Engineer: The target is a TonB C-terminal domain-containing protein from Flavobacteriaceae: MLRRTLSFLFFILLCTSCEYFWSSSSTSKSNLEVANTIIDFTKVDTYPVFSDCENYAESDNQKDCFYKMLPQKLGESLSKEDIKVKKVVNDVAWIDILIDNTGRTSLVDIISTTEIDEQIPDFRKIIEQSINRLPTMFPAKKQGILVRSQYRMAIEVKTI

The starting antibody Fv, numbered sequentially along each chain, is: VH: QVQLQQSGAELMKPGASVKISCKATGYDFIQGLMEWVKQRPGHGLEWIGEIGLYTLKPHYNEKFKGKATFTADKSSNTAYMQLSSLTSEDSAVYYCARVPFKGGRTLNYWGQGTSVTVSS VL: DIKMTQSPSSMYASLGERVTITCKASQDIDNYLNWFQQKPGKSPKTLIYRANKLADGVPSRFSGSGSGQDYSLTISSLEYEDMGIYYCLQMYRGPRTFGSGTKLEIK

Predicted structure:
């Protein structure tokens, strides 16, 4: 399932004072985007399955479907957060997430910059809440056993 | 595991510049931050700043703006810190360090240190 | 900037003694407090992270405690290898700031 919603956009763009007709609130909008980079440390036989990926669950494409849907679902969840910053932010944070053997997702660890820490004091809480909103998946399998799996992802933090 | 190998000791004259390298081996270089720390004899440890290795965007402690400049080369897995306009106050051991993912906000990986001595 | 006030600046203690080093932040740092040990000529080594979590490979005689602004490192029974300089570090906000260090010497 390749959706162009990720290419939608890029709200990133931003508005400058030159775009006077589009009086965007350049200091009031969050801009958390999931980079299309996933690092897998568990190396499972079958990756977790979102309901959107059910048609691929028993095929060679199930890993690819998971790798496409995870950033998409997390990005949709992050977009629900209303984050305000005082200064221009253009940084990347790294997160480790865990999908347990029941298919529920949680935040394991996070690395943010000092600028993110200053501008978004609740950053960890916001990320954790967004991850907790992810739908329950069918969990990963290794040697026929339902197992936990862990992934690392980059979160781009930009002002609109 | 991440290992950080720094360049060797430097003996410098006042007013010169020096560039310290920190080569990371093992884990993925671009994931996370490289931190830089100064240690003067008898003065403890000072945080100089950090550089995001994905974006190559530095963030400096205000005390070191204009003194330190961070860069990195993704292809060689090497971070650099340049110190400009050296004075005796810059004589110190300089460390690179990394924030681990496990545990987060700490510094588990340290380079061996680079001694910089500024003399007339 | 968050100021970290570390005490004592130096101390002598006997083998087997319980040793406590304290670190006070100028504001609440939400347990983003680290403890490091540094031996002469060596890089700092992480002992404790997130106020009370023992780093991998660190002996269980080391422990951290505290919250808010007030934190402590305890060595339950001092061993000869524990001699060195101890630093706290806050990583709650930038700039990251260290305590001034505690030199621990054995009688």
């Amino acid at each position: 399932m390749l959706r162009r919603t990720l290419s939608f956009l890029f709200f990133i763009l931003l508005c400058t004072s030159c775009e006077y007709f589009w009086s965007s609130s350049s200091t009031s909008k969050s801009n958390l985007e999931v980079a299309n980079t996933i690092i897998d440390f568990t190396k499972v036989d079958t990756y977790p399955v979102f309901s959107d990926c059910e048609n691929y669950a028993e095929s060679d494409n199930q890993k690819d479907c998971f790798y496409k849907m995870l950033p998409q679902k997390l990005g949709e969840s992050l977009s629900k957060e209303d984050i305000k910053v005082k200064k221009v932010v253009n940084d990347v944070a790294w997160i480790d997430i865990l999908i347990d053997n029941t298919g529920r997702t949680s935040l394991v660890d996070i690395i943010s910059t000092t600028e993110i820490d200053e501008q978004i004091p609740d950053f960890r809480k916001i990320i954790e809440q967004s991850i907790n909103r992810l739908p329950t998946m069918f969990p990963a399998k290794k040697q026929g056993i339902l197992v936990r799996s862990q992934y690392r992802m980059a979160i781009e933090v930009k002002t609109i | 595991q991440v290992q950080l190998q720094q360049s060797g000791a430097e003996l410098m004259k006042p007013g010169a510049s020096v560039k310290i390298s920190c080569k990371a081996t093992g884990y993925d270089f671009i994931q996370g931050l490289m931190e830089w720390v100064k240690q003067r004899p008898g003065h403890g440890l000072e945080w100089i700043g950090e550089i995001g290795l994905y974006t190559l965007k530095p963030h400096y402690n205000e005390k070191f703006k204009g003194k330190a400049t961070f860069t990195a080369d993704k292809s060689s897995n090497t971070a650099y810190m340049q110190l400009s306009s050296l004075t005796s106050e810059d004589s110190a051991v300089y460390y690179c360090a990394r924030v681990p993912f496990k545990g987060g906000r700490t510094l588990n990986y340290w380079g061996q240190g680079t001694s910089v001595t500024v003399s007339s | 900037d968050i100021k970290m006030t570390q005490s004592p600046s130096s101390m002598y203690a006997s083998l087997g003694e319980r040793v406590t080093i304290t670190c006070k932040a100028s504001q609440d740092i939400d347990n983003y407090l680290n403890w490091f040990q540094q031996k002469p000529g060596k890089s700092p080594k992480t002992l404790i992270y997130r106020a009370n979590k023992l780093a991998d490979g660190v002996p269980s005689r080391f422990s951290g405690s505290g919250s808010g602004q007030d934190y402590s490192l305890t060595i339950s029974s001092l061993e000869y290898e524990d001699m060195g300089i101890y630093y706290c570090l806050q990583m709650y906000r930038g700039p990251r700031t260290f305590g001034s260090g505690t030199k621990l010497e054995i009688k």

Analyst: Every structure and binding outcome here is computed rather than measured.

Engineer: The first mutant has heavy D28->P, L33->I and Y54->F. L33 rests on target I111 and T113, Y54 on target V92 and W94, and D28 has no steady contact. Does it bind more tightly or more loosely?

Analyst: More loosely, by prediction, so the start remains the incumbent. I33 adds target S112, F54 keeps the same partners, and P28 stays clear. These contacts don't explain the loss.

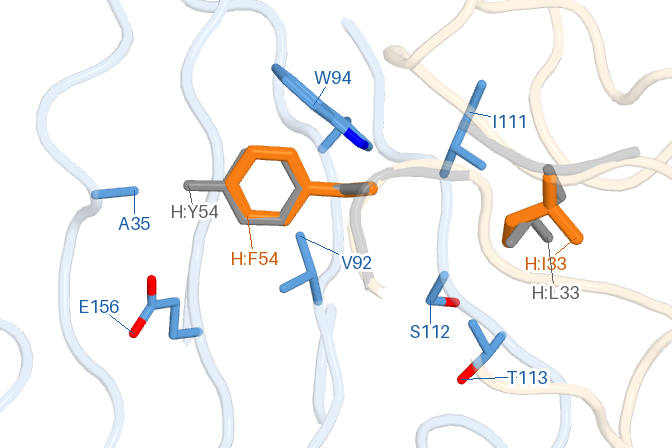
Heavy Y54->F and L33->I near target V92, W94, I111 and T113, with old side chains gray, new ones orange and target residues blue. Only one of the repeated predictions is pictured each time, with dashes for its possible hydrogen bonds; the description keeps to bonds found in a majority of the models.

Engineer: Next come heavy Q31->F, L33->N and K102->L. Besides those L33 contacts, Q31 lies against target I39, W94 and R152, hydrogen-bonding to the arginine, while K102 grazes target D109. Is the grip stronger or weaker?

Analyst: The predicted grip is much weaker. F31 keeps the packing but cannot make that hydrogen bond. N33 trades its packing for a bond to the target S112 backbone, and L102 remains marginal. Losing the R152 bond and the greasy cover on I111 may both matter.

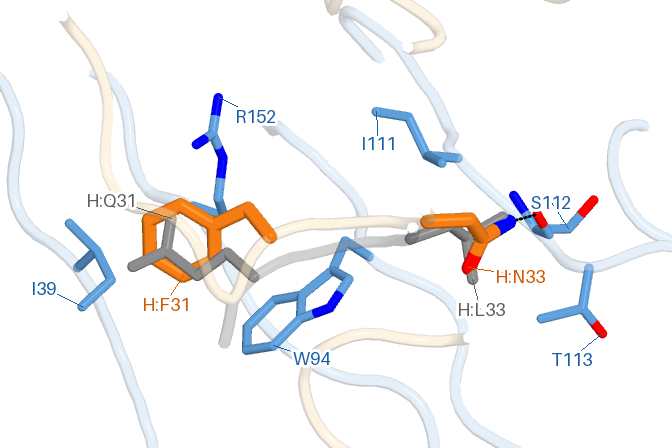
Heavy Q31->F and L33->N beside target I39, W94, I111, S112 and R152.

Engineer: Take heavy H59->D and F101->G. H59 hydrogen-bonds to target D91 and leans on T113 and E115. F101, in CDR-H3, sits against target W94, D96, I111 and R152. Better or worse?

Analyst: Far worse in the prediction. G101 only brushes R152, and D59 bonds to target T114 instead. Glycine probably leaves the ring's space empty, while aspartate brings negative charge toward an acidic patch.

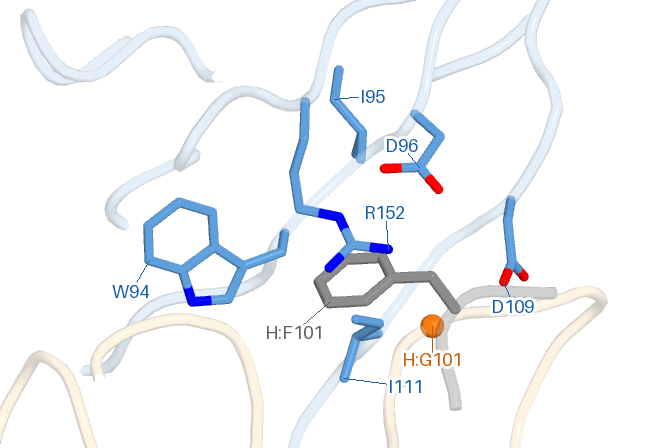
Heavy F101->G with target W94, D96, I111 and R152.

Engineer: What about heavy E50->A and G103->P with light Y92->L? E50 packs against target T114 and hydrogen-bonds to its side chain and backbone. G103 skims target D109, and Y92 skims target D117. Tighter or looser?

Analyst: Much looser, as modelled, with no reliable binding arrangement to inspect. Alanine cannot make the glutamate's bonds, though proline could also distort CDR-H3.

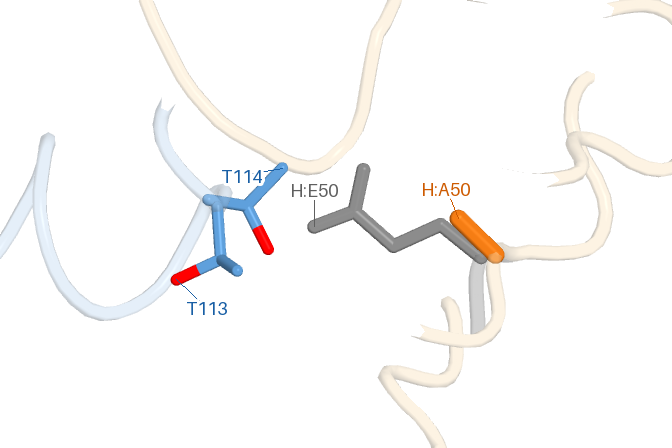
Heavy E50->A, laid onto the earlier design's pose, by target T113 and T114.

Engineer: Now heavy E50->D and R105->Q with light R96->T. E50 holds target T114, both arginines form salt bridges with target D117, and R96 also touches T114. What happens to the grip?

Analyst: It is predicted to weaken greatly, again without a trustworthy pose. The shorter aspartate may not reach T114, and both positive partners of D117 are gone. Their effects can't be separated.

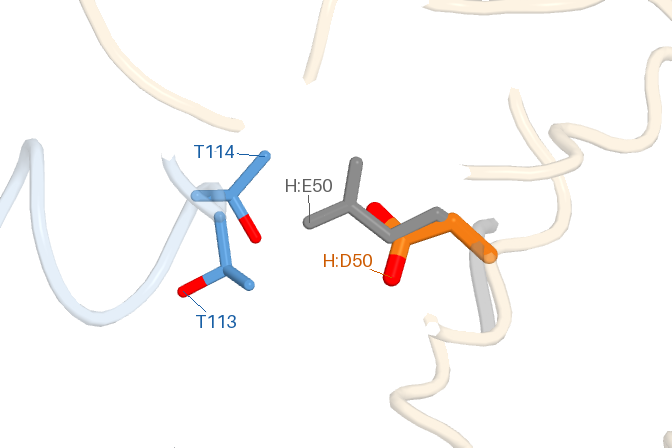
Heavy E50->D, laid onto the earlier design's pose, near target T113 and T114.

Engineer: Consider heavy Y54->N and V99->E. Y54 covers target V92 and W94, and V99 touches target I111. Is binding better or worse?

Analyst: Predicted binding is better, and this mutant becomes the incumbent. N54 keeps only W94, E99 still lies against I111, and the heavy G104 backbone gains a hydrogen bond to target D109. CDR-H3 may settle differently, but neither swap can be credited alone.

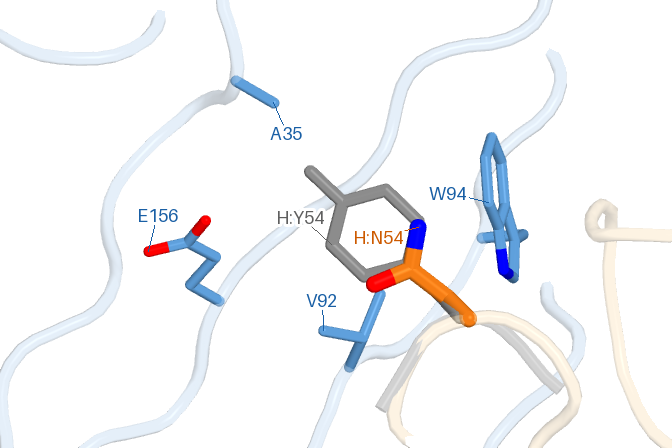
Heavy Y54->N beside target V92 and W94.

Engineer: On that background come heavy T55->N and T106->S with light R96->Y. T55 touches target V92, T106 has no lasting contact, and R96 meets target T114 and pairs with D117. Tighter or looser?

Analyst: Tighter, by prediction, so all three carry forward. N55 stays on V92, and heavy K57 gains a salt bridge to target D91. Y96 gives up the D117 bridge but keeps T114. A ring may suit the threonine's methyl group, and this bridge looks dispensable, perhaps because heavy R105 is retained.

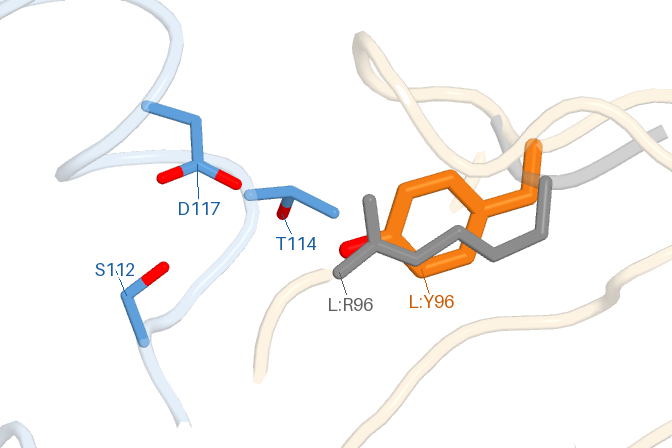
Light R96->Y with target S112, T114 and D117.

Engineer: How do heavy E99->I and F101->S affect the grip? E99 touches target I111, as does F101, along with W94, D96 and R152.

Analyst: They weaken the predicted grip. I99 makes no steady contact, S101 scarcely reaches I111, and heavy E50 loses packing and a hydrogen bond at target T114. Serine is probably too small to replace the ring.

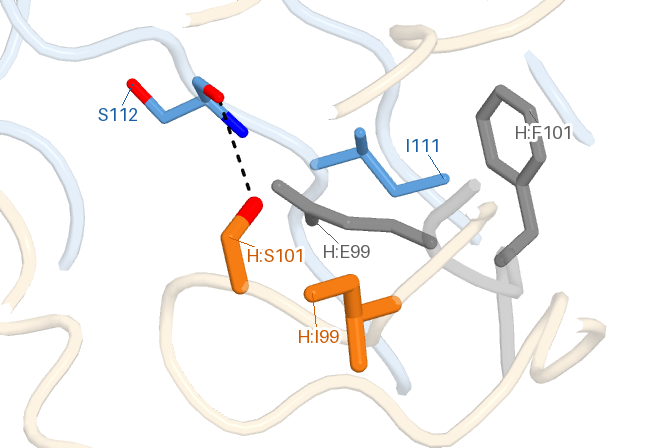
Heavy F101->S and E99->I near target I111 and S112, with the old binder laid onto the new pose.

Engineer: Next, heavy H59->R and G104->L with light R93->D. H59 engages target D91, T113 and E115, and the G104 backbone bonds to target D109. R93 lies against target D117 and bonds to its backbone. Better or worse?

Analyst: Far worse, as computed, and no dependable pose emerges. Aspartate could repel D117, leucine could strain the loop, and arginine may not fit the histidine's space.

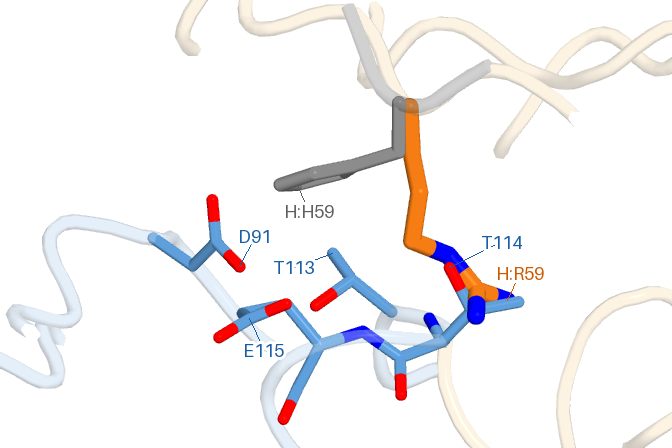
Heavy H59->R, laid onto the earlier design's pose, among target D91, T113, T114 and E115.

Engineer: Take heavy N54->Y and P100->A. In the incumbent, N54 touches target V92 and W94, while P100 grazes target I111. Tighter or looser?

Analyst: It is expected to bind more tightly and becomes the incumbent. The restored Y54 has the same partners, and A100 brushes target D109 and I111. The heavy K102 backbone now bonds to D109, while the heavy G104 bond and the heavy K57 bridge to target D91 disappear. Tyrosine may offer more packing surface, or removing proline may relax the loop. The earlier gain therefore needn't have come from N54.

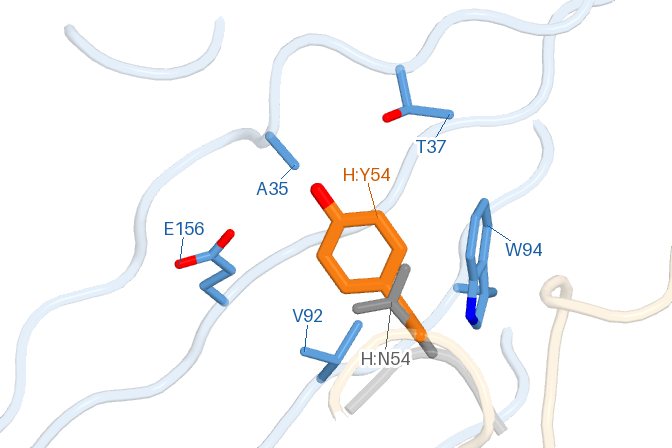
Heavy N54->Y beside target V92 and W94.

Engineer: Now heavy Q31->Y, N55->R and N108->Y. Q31 bonds to target R152 and also meets I39 and W94, N55 touches target V92, and N108 has no steady partner. Stronger grip or weaker?

Analyst: Weaker, in the prediction, even though R55 keeps V92 and adds a salt bridge to target E156. Y108 stays clear. Y31 packs but loses the R152 bond, as F31 did, which suggests that bond is worth more than aromatic bulk.

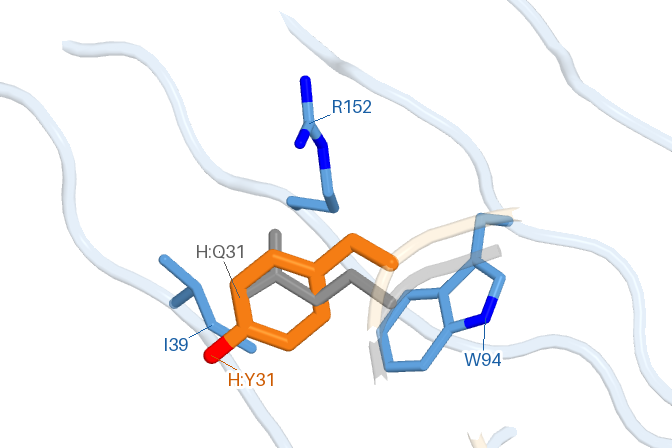
Heavy Q31->Y with target I39, W94 and R152.

Engineer: What of heavy F101->S with light N52->S? F101 spans target W94, D96, I111 and R152, while N52 makes no regular contact. Better or worse?

Analyst: Predicted binding is worse. S101 is left with a backbone bond to R152, S52 stays clear, and heavy R105 loses its bond to the target S112 backbone. The missing ring is the likelier cause.

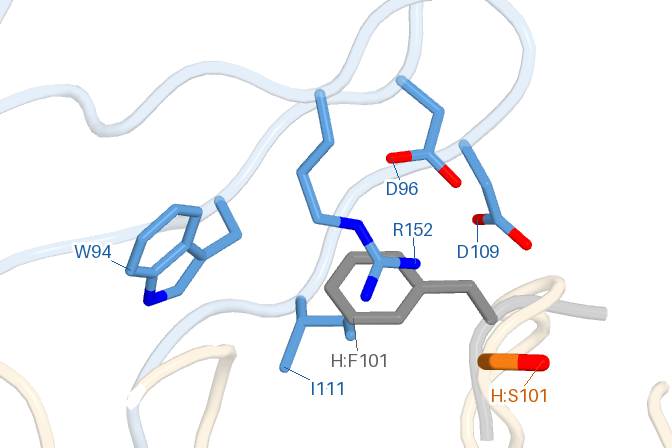
Heavy F101->S with target W94, D96, I111 and R152.

Engineer: Suppose heavy F101->S, at that same patch, comes with light D30->S, where D30 has no steady contact. Tighter or looser?

Analyst: Looser, as modelled. S101 again bonds to target R152 through its backbone, and S30 gains nothing. Heavy E50 loses its packing on target T114, and heavy K102 its bond to target D109. One polar link apparently cannot replace broad packing.

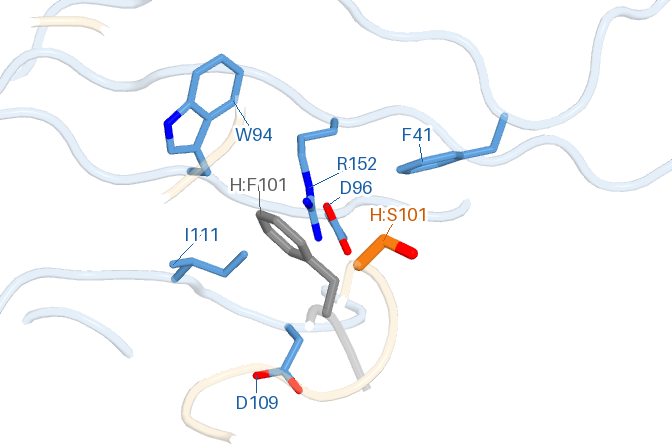
Heavy F101->S near target W94, D96, D109, I111 and R152.

Engineer: How about heavy L107->I with light D30->S? Neither old residue steadily touches the target. Does the grip strengthen or weaken?

Analyst: The computed grip weakens. Neither new residue engages, but heavy E50 loses packing on target T114, while heavy G104 regains its bond to target D109. Any effect is probably indirect, and it means F101->S can't take all the blame for the previous mutant.

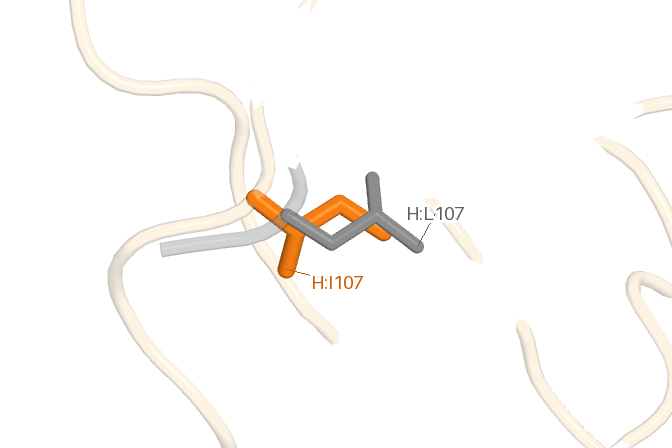
Heavy L107->I, with no target residue close enough to be drawn.

Engineer: Combine heavy E99->I and F101->S with light D30->S. E99 touches target I111, F101 covers its patch around target W94, and D30 has no partner. Better or worse?

Analyst: Worse, by prediction. I99 keeps I111, but S101 only skims target D96, D109 and R152, and S30 stays clear. The backbone bonding to D109 moves from heavy K102 and G103 to G104. Isoleucine evidently doesn't make up for the missing ring.

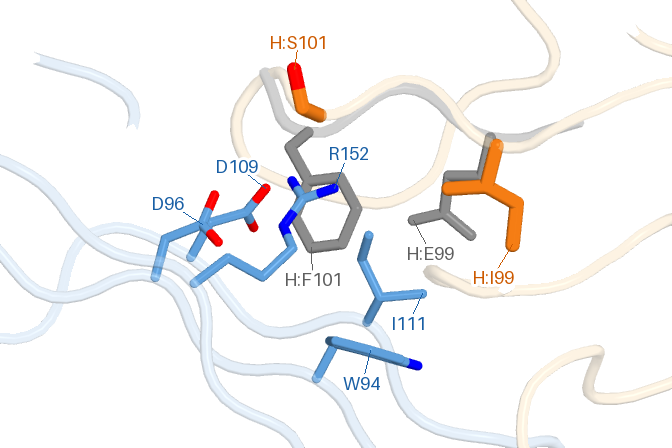
Heavy F101->S and E99->I among target W94, D96, D109, I111 and R152.

Engineer: And heavy E99->I, F101->S and L107->I? E99 and F101 share target I111, F101 also reaches W94, D96 and R152, and L107 has no steady contact. Tighter or looser?

Analyst: It is predicted to bind more loosely. Neither isoleucine holds a contact, S101 just grazes target D109, I110 and I111, and heavy E50 loses packing on target T114. Every mutant lacking F101 falls behind, which points to the ring, although each carries other swaps too.

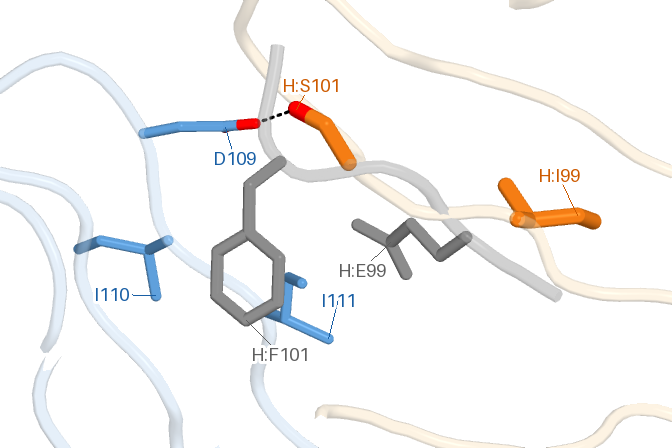
Heavy F101->S and E99->I by target D109, I110 and I111, with the old binder laid onto the new pose.

Engineer: Which design is best overall?

Analyst: The incumbent, which differs from the start by heavy T55->N, V99->E, P100->A and T106->S and light R96->Y. It has a confident modelled interface and is predicted to bind far better than the start. Its sequence is: VH: QVQLQQSGAELMKPGASVKISCKATGYDFIQGLMEWVKQRPGHGLEWIGEIGLYNLKPHYNEKFKGKATFTADKSSNTAYMQLSSLTSEDSAVYYCAREAFKGGRSLNYWGQGTSVTVSS VL: DIKMTQSPSSMYASLGERVTITCKASQDIDNYLNWFQQKPGKSPKTLIYRANKLADGVPSRFSGSGSGQDYSLTISSLEYEDMGIYYCLQMYRGPYTFGSGTKLEIK

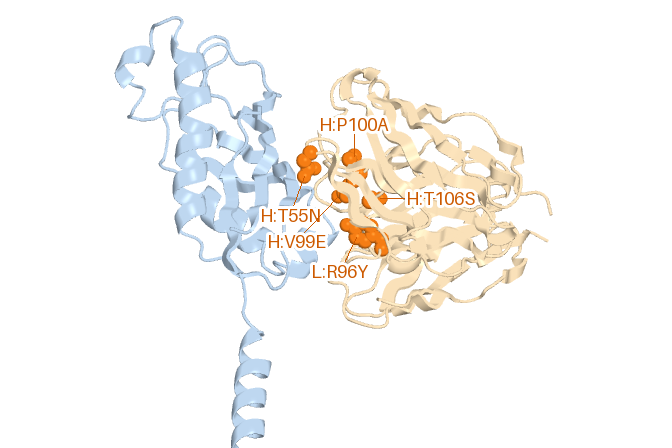
The final complex, with the target pale blue, the binder pale orange and side chains that differ from the start as orange spheres.

Engineer: So what does this target want from a binder?

Analyst: The predictions favor nonpolar cover over its strands, with well-placed polar bonds alongside. The cover comes from the heavy F101 ring on target W94 and I111, heavy L33 on I111 and T113, and heavy Y54 on V92 and W94, though asparagine is tolerated at 54. Target R152 suits heavy Q31, which both packs and hydrogen-bonds. Target T114 suits the long acidic heavy E50, with heavy W47 and light Y96 packed around it. Heavy H59 serves target D91, heavy R105 pairs with target D117 beside light R93, and the CDR-H3 backbone bonds to target D109.

On the heavy chain, the predictions argue against shrinking F101 or E50, putting an aromatic at 31, replacing H59 with aspartate or arginine, and changing the glycines at 103 and 104. They also disfavor stripping the positive charges around target D117 together or placing an acid there. Since the swaps come in groups, each of these preferences is an inference.